# Nanobody substitutions against a DUF4936 family protein

The target is a DUF4936 family protein from Pseudomonadota.

Target sequence: MVSYYIYYRVRPDLAPSAARATLGALQAALARRTGVRGRLLHRADDAATFMEIYDDVSDADRFEDALRDEVDAHRADELLVPGTSRHMERFVPCA

Starting nanobody, numbered sequentially along the chain: DVQLQASGGGSVQAGGSLRLSCVASQNILDDYIMGWYRQVPGSQRERVALIRDDFTKLAGSVEGRFTISRDNAKNSIYLQMNNLKPEDSAVYYCRAAGRRDYWGQGTQVTVSS

Predicted structure:
């Protein structure tokens, strides 16, 4: 089981609702394809810094393939501060 | 159950063109990310192109030479391949990615120098 923590900063010139709508549509598509429901948060002290959380994913390869496709299909990289990227961290349960 | 049938492969000299077609047995193009992948023996399949609605994306190695398109009335997607290079030789597969993954059987493209 892998949990994913994906963070990035969205361009501050975008309306916050527009970024959330795109990211929400991306997460809805992932849930339809994989059954994995995500969460979307932003930093308490920086509303432009987002965190996507996907907990306890059993089929990591299938999920990561779907995530790559849906990031492309929703143009999620176009939301970001230019020259930056989505940062993904993978966590597993402690033994 | 969805069946995908790919066609249009063949042999062509470098610089030539081919057009691949993929027909779905059901009306699924609006609900699935459709795409083309290719594979040479001994390698993993490589993503060549994706399409959903008006969104398209090409692999960097084929951008400017290949175009992906769709015709919903015919349940079909197409890959127009121009200025073909020997490096483009592979078996080309179409894919429908969504709640399930469906793959076509592939069509061989061979580009000779």
């Amino acid at each position: 089981m892998v949990s994913y923590y994906i963070y990035y900063r969205v361009r501050p010139d975008l309306a916050p609702s527009a970024a959330r709508a795109t990211l929400g549509a991306l997460q809805a598509a992932l849930a339809r394809r994989t059954g994995v429901r995500g969460r979307l948060l932003h930093r308490a002290d920086d509303a432009a810094t987002f965190m996507e959380i996907y907990d306890d994913v059993s089929d990591a390869d299938r999920f990561e393939d779907a995530l790559r496709d849906e990031v492309d299909a929703h143009r999620a990289d176009e939301l970001l501060v230019p020259g930056t990227s989505r940062h993904m961290e993978r966590f597993v349960p402690c033994a | 159950d969805v069946q995908l049938q790919a066609s249009g492969g063949g042999s062509v000299q470098a610089g030539g063109s081919l057009r691949l077609s993929c027909v779905a047995s059901q009306n699924i193009l609006d609900d699935y990310i459709m795409g083309w992948y290719r594979q040479v023996p001994g390698s993993q399949r490589e993503r060549v192109a994706l399409i959903r609605d008006d969104f398209t994306k090409l692999a960097g190695s084929v951008e400017g030479r290949f175009t992906i398109s769709r015709d919903n009335a015919k349940n079909s997607i197409y890959l127009q391949m121009n200025n073909l290079k020997p490096e483009d030789s592979a078996v080309y597969y179409c894919r429908a990615a969504g709640r399930r993954d469906y793959w076509g059987q592939g069509t061989q493209v061979t580009v000779s120098s």

All structures and binding outcomes here are computed predictions, with no experiment behind them.

## CDR2 and the other binding loops

The first trial is R52E in the binder's CDR2, where the arginine forms a salt bridge with target E70. Applied to the starting sequence, R52E is predicted to disfavor binding. The variant has no reliable docked position, but charge offers a likely explanation: an attractive pair becomes two carboxylates facing each other.

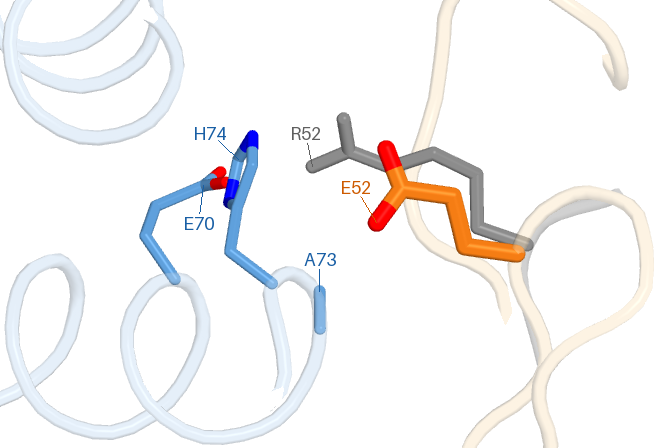
R52E, overlaid on the parent's pose near target E70, A73 and H74, with the old side chain gray, the new one orange and target residues blue. Throughout, dashed lines are the polar contacts of just the one model drawn; a bond that most other predictions lack is treated as absent in the text.

Next comes I33G/G98W. Binder I33, in CDR1, rests against target D69 and A73, while G98, in CDR3, only grazes target R33 and R62. Together these substitutions disfavor binding in the model, which cannot place the variant with confidence. Glycine removes a packing side chain and tryptophan may crowd the arginines, so either could be responsible.

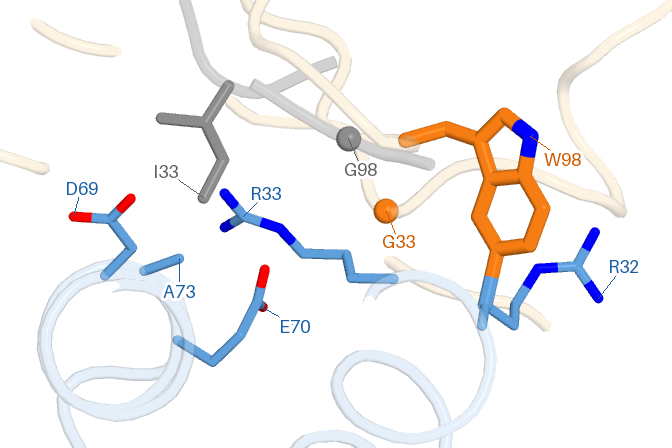
I33G/G98W with target R32, R33, D69, E70 and A73.

F55I/G98D changes the same glycine along with CDR2's F55, which lies against target D72, A73 and R75. In silico, this variant's affinity improves over the start, and it becomes the parent sequence. I55 keeps A73 and R75 but lets go of D72. D98 forms a salt bridge with target R32 and backbone hydrogen bonds to target R33 and R62.

Nearby, binder R47 and L50 gain packing against target R68 and D72, respectively, and binder R99 hydrogen-bonds to the backbone of target R32, while binder R95 loses its salt bridge to target D65. An acid beside several arginines makes chemical sense, although this trial cannot divide the credit between the substitutions.

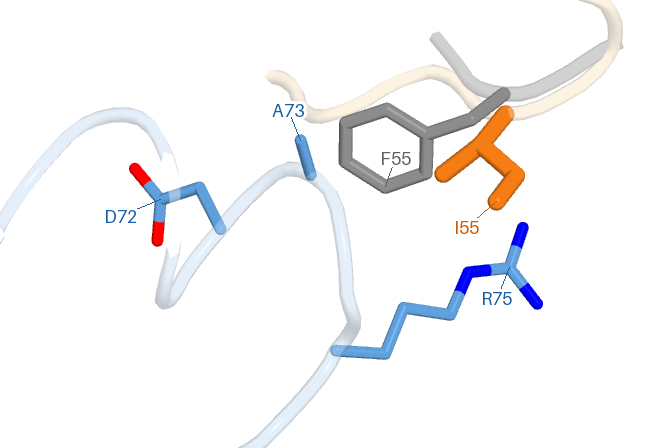
F55I with target D72, A73 and R75.

## CDR3 and its surroundings

D98E lengthens the binder aspartate that pairs with target R32 by one methylene. Per the model, it probably lowers affinity. Glutamate retains that salt bridge and the backbone bond to target R33, but the backbone bond to target R62 disappears, as does a salt bridge between binder D101 and R62. The longer side chain may shift the loop, suggesting that reach matters as well as charge.

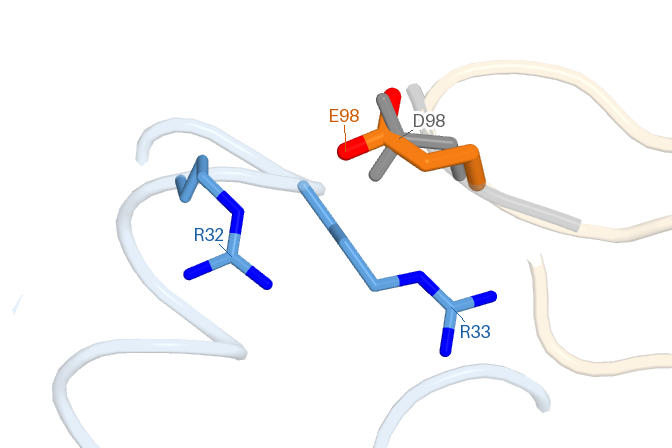
D98E with target R32 and R33.

I33R/R99E alters two loops. In the parent sequence, binder I33 contacts target D69. Binder R99 lies against target R33, hydrogen-bonds to the backbone of target R32 despite their like charges, and makes a backbone hydrogen bond with target R62. The predicted effect on binding is strongly detrimental, and no dependable pose emerges. Both new charges look complementary on paper, but they may not make up for the packing and hydrogen bonding they replace.

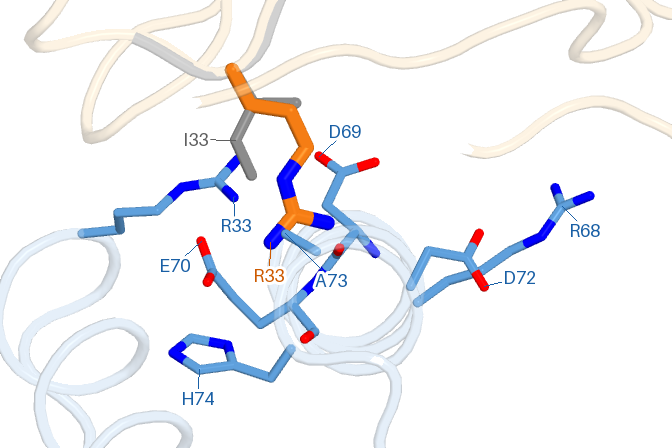
I33R, overlaid on the parent's pose, with target residues including R33, D69, E70 and A73.

D31E/A97Y changes two peripheral binder residues: D31 in CDR1 brushes target R32, and A97 in CDR3 brushes target R33 and D69. My read of the prediction is probably a large loss in affinity. The complex is too uncertain to show why. Tyrosine may be too bulky for the alanine's place, but the glutamate could also contribute.

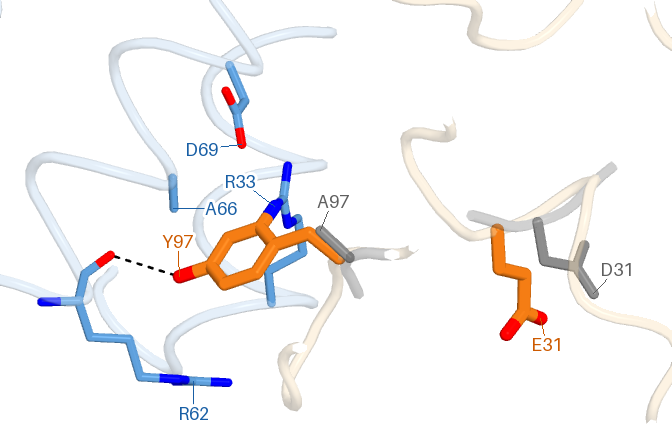
D31E/A97Y with target R33, R62, A66 and D69.

I55L/R99E swaps the binder isoleucine against target A73 and R75 for its isomer, and again reverses the charge of the arginine beside target R32, R33 and R62. Applied to the parent sequence, the pair is predicted to disfavor binding heavily. There is no trustworthy pose to inspect. R99E is common to two large losses, which casts suspicion on it, though it has not been tested alone.

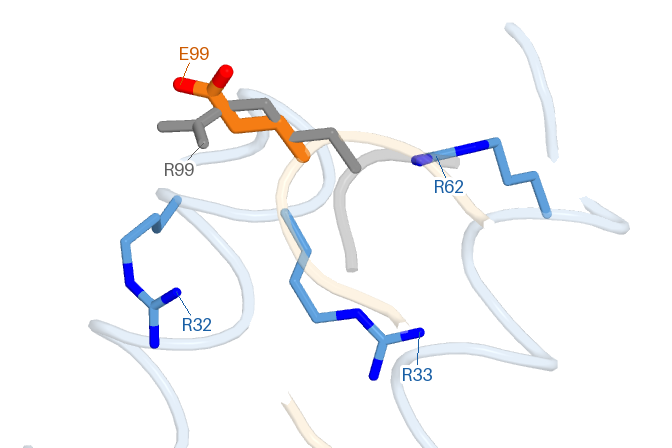
R99E with target R32, R33 and R62.

R95P replaces a CDR3 arginine that forms a salt bridge with target D69 while sitting near target R33 and R62. This substitution in the binding region strongly disfavors modelled binding, leaving the docking unresolved. Proline removes both the charge and a backbone NH, so it could cost the salt bridge and distort the base of the loop as well.

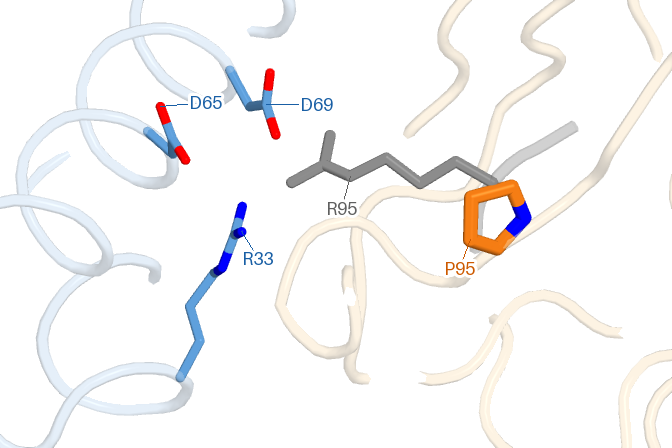
R95P with target R33, D65 and D69.

D98G restores the binder's original glycine in place of the aspartate that engages target R32, R33 and R62. In silico, affinity declines sharply relative to the parent sequence, and the nanobody finds no convincing placement. Since I55 is still present, this isolates the aspartate's value in this background. Its salt bridge, and perhaps a less flexible backbone, probably help hold CDR3 in position.

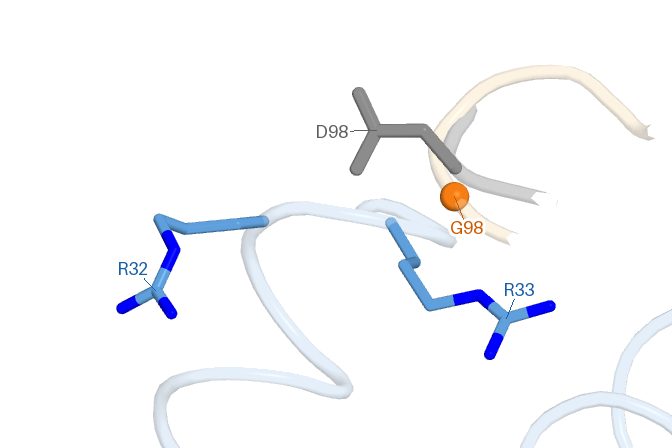
D98G with target R32 and R33.

## The CDR2 edge

R52Y/I55W puts aromatic residues at two binder positions. R52 pairs with target E70 and lies near target R32, while I55 contacts target A73 and R75. Per the model, the pair probably lowers affinity a great deal. With no credible pose, I cannot separate the loss of a charge pair from possible crowding by the rings.

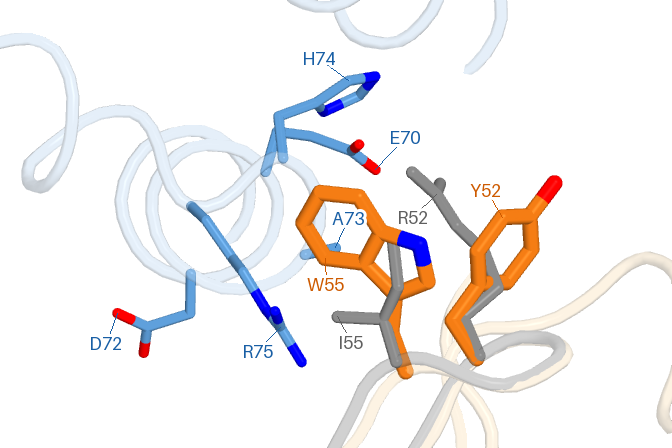
R52Y/I55W, overlaid on the parent's pose, with target E70, D72, A73, H74 and R75.

I55Y/T56N changes that isoleucine again, together with binder T56, which only skims target R75. The computed effect on binding is detrimental. Y55 nevertheless packs against target D72, A73 and R75 and hydrogen-bonds to the D72 backbone, while N56 makes no persistent contact. These contacts do not explain the decline, and a better-connected side chain need not mean a better design.

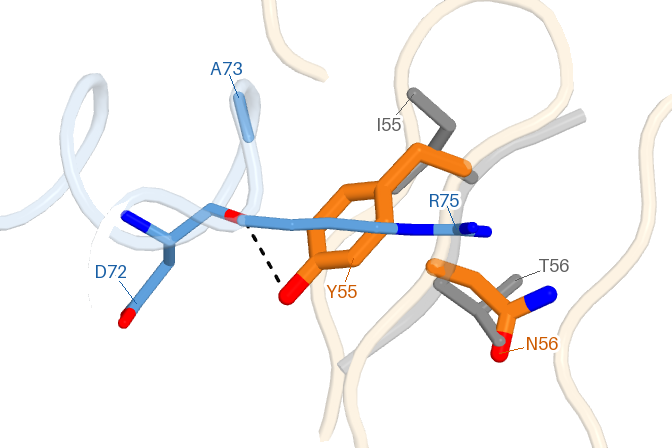
I55Y/T56N with target D72, A73 and R75.

## The CDR3 and CDR1 loops

D98S/D101G removes two acids from CDR3. Binder D98 forms a salt bridge with target R32, and binder D101 forms one with target R62 while lying near target D65. I read this prediction as probably a large drop in affinity. No clear binding geometry emerges, plausibly because the loop has lost its negative charges opposite the target's arginines.

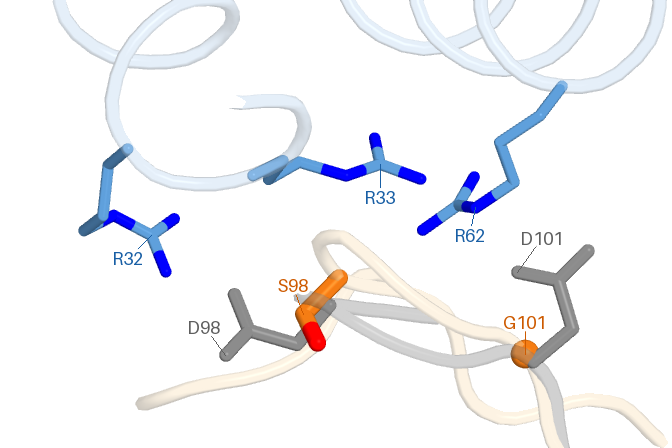
D98S/D101G, overlaid on the parent's pose, with target R32, R33 and R62.

D98G/R100V again removes the partner of target R32, and also replaces binder R100, which has only a glancing contact with target R62. Applied to the parent sequence, it is predicted to disfavor binding. G98 keeps the backbone bond to target R33, V100 makes no stable contact, and binder D101 loses its salt bridge to R62. Binder I33 gains packing against target E70 and A73.

The loss is milder than with D98G alone. R100V may therefore compensate in part, perhaps by removing positive charge near the target's arginines.

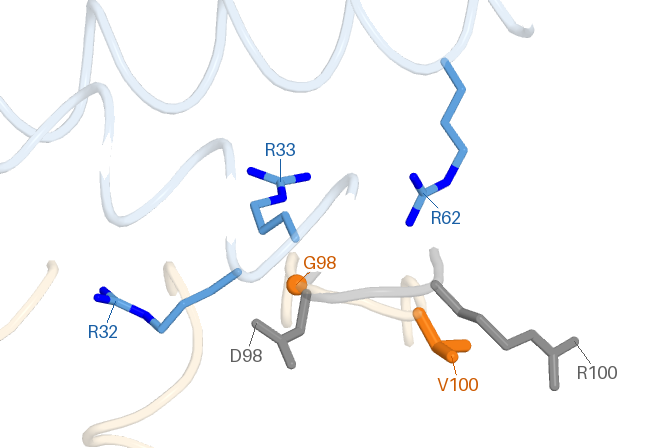
D98G/R100V with target R32, R33 and R62.

R52W/D98V replaces the binder's salt-bridge partners for target E70 and R32, respectively. Within the binding region, these substitutions strongly disfavor predicted binding, and the model settles on no reliable arrangement. Hydrophobic side chains probably suit these charged surroundings poorly, although the earlier results at position 98 suggest that losing the aspartate could be enough.

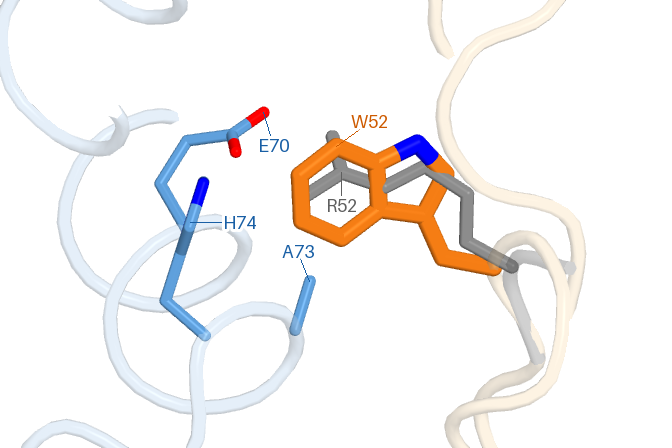
R52W, overlaid on the parent's pose, with target E70, A73 and H74.

R99W changes only the binder arginine that packs against target R33 and hydrogen-bonds with target R32 and R62. In silico, affinity falls far below that of the parent sequence, with no well-defined complex. This time the loss belongs to position 99 alone. Arginine's long, flexible side chain may reach the backbone of target R32 in a way that neither a rigid ring nor glutamate can.

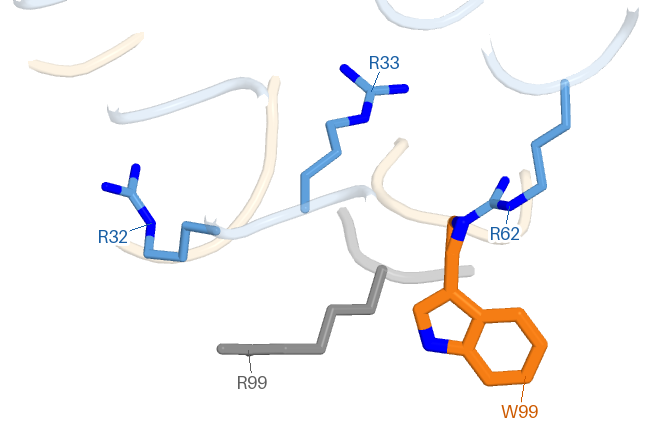
R99W with target R32, R33 and R62.

R99Y/D101S replaces the same arginine and the binder aspartate paired with target R62. Per the model, this probably reduces affinity greatly, and the pose is again uncertain. The result fits a preference for arginine at 99, but removing D101's charge may also matter.

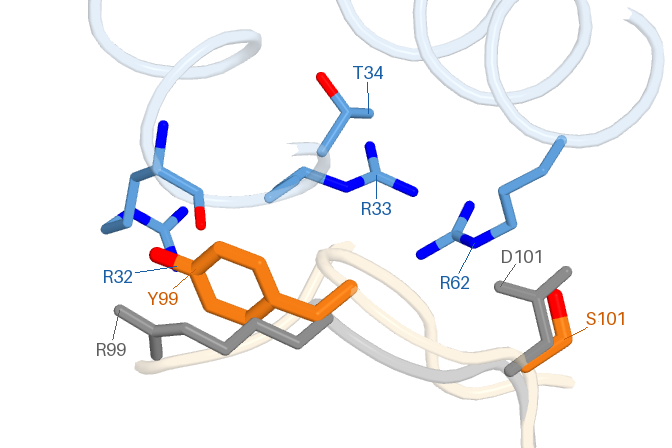
R99Y/D101S, overlaid on the parent's pose, with target R32, R33, T34 and R62.

I33F enlarges the CDR1 residue that rests on target D69. Its predicted effect on binding is strongly favorable, and the variant becomes the parent sequence. F33 packs against target R33, D69, E70 and A73. Binder framework residue Y37 now contacts and hydrogen-bonds to target D65, and binder D101 packs against target R62.

The gain comes even though binder R52 and K57 lose their salt bridges to target E70 and D72, respectively. The ring probably fills space that isoleucine leaves open, lying against the alanine and the aliphatic portions of the charged side chains.

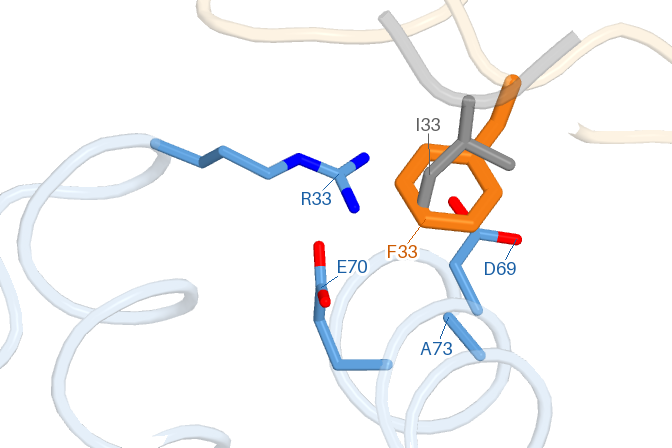
I33F with target R33, D69, E70 and A73.

## The whole interface

The best design overall carries I33F/F55I/G98D. It has a confidently modelled interface and is predicted to bind far better than the start.

Final sequence: DVQLQASGGGSVQAGGSLRLSCVASQNILDDYFMGWYRQVPGSQRERVALIRDDITKLAGSVEGRFTISRDNAKNSIYLQMNNLKPEDSAVYYCRAADRRDYWGQGTQVTVSS

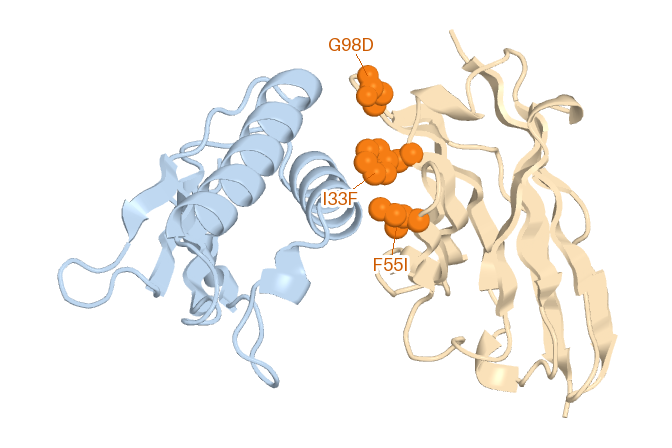
The final complex, with the target pale blue, the binder pale orange and the side chains that differ from the start as orange spheres.

## What this target wants from a binder

The site is largely helical and highly charged, with target R32, R33 and R62 forming a basic patch beside the acidic D65, D69, E70 and D72. The predictions favor phenylalanine at binder position 33, packed between these groups and against target A73. Facing the basic patch, they favor aspartate at 98, ahead of glutamate or glycine, and arginine at 99 despite the nearby positive charge.

On the acidic side, they favor keeping binder R95 paired with target D69. Binder R47 also bridges to target D69 and D72, Y37 bonds to D65, and L50 and K57 pack against D72, though none of these four was varied. Isoleucine at 55 and aspartate at 101 are reasonable to retain, but were only ever changed alongside other residues.

The predictions argue against an acid at binder position 52, proline at 95, tryptophan at 99 and removing the acid at 98. They favor close packing and charges with the appropriate reach over simply adding bulk or opposite charge.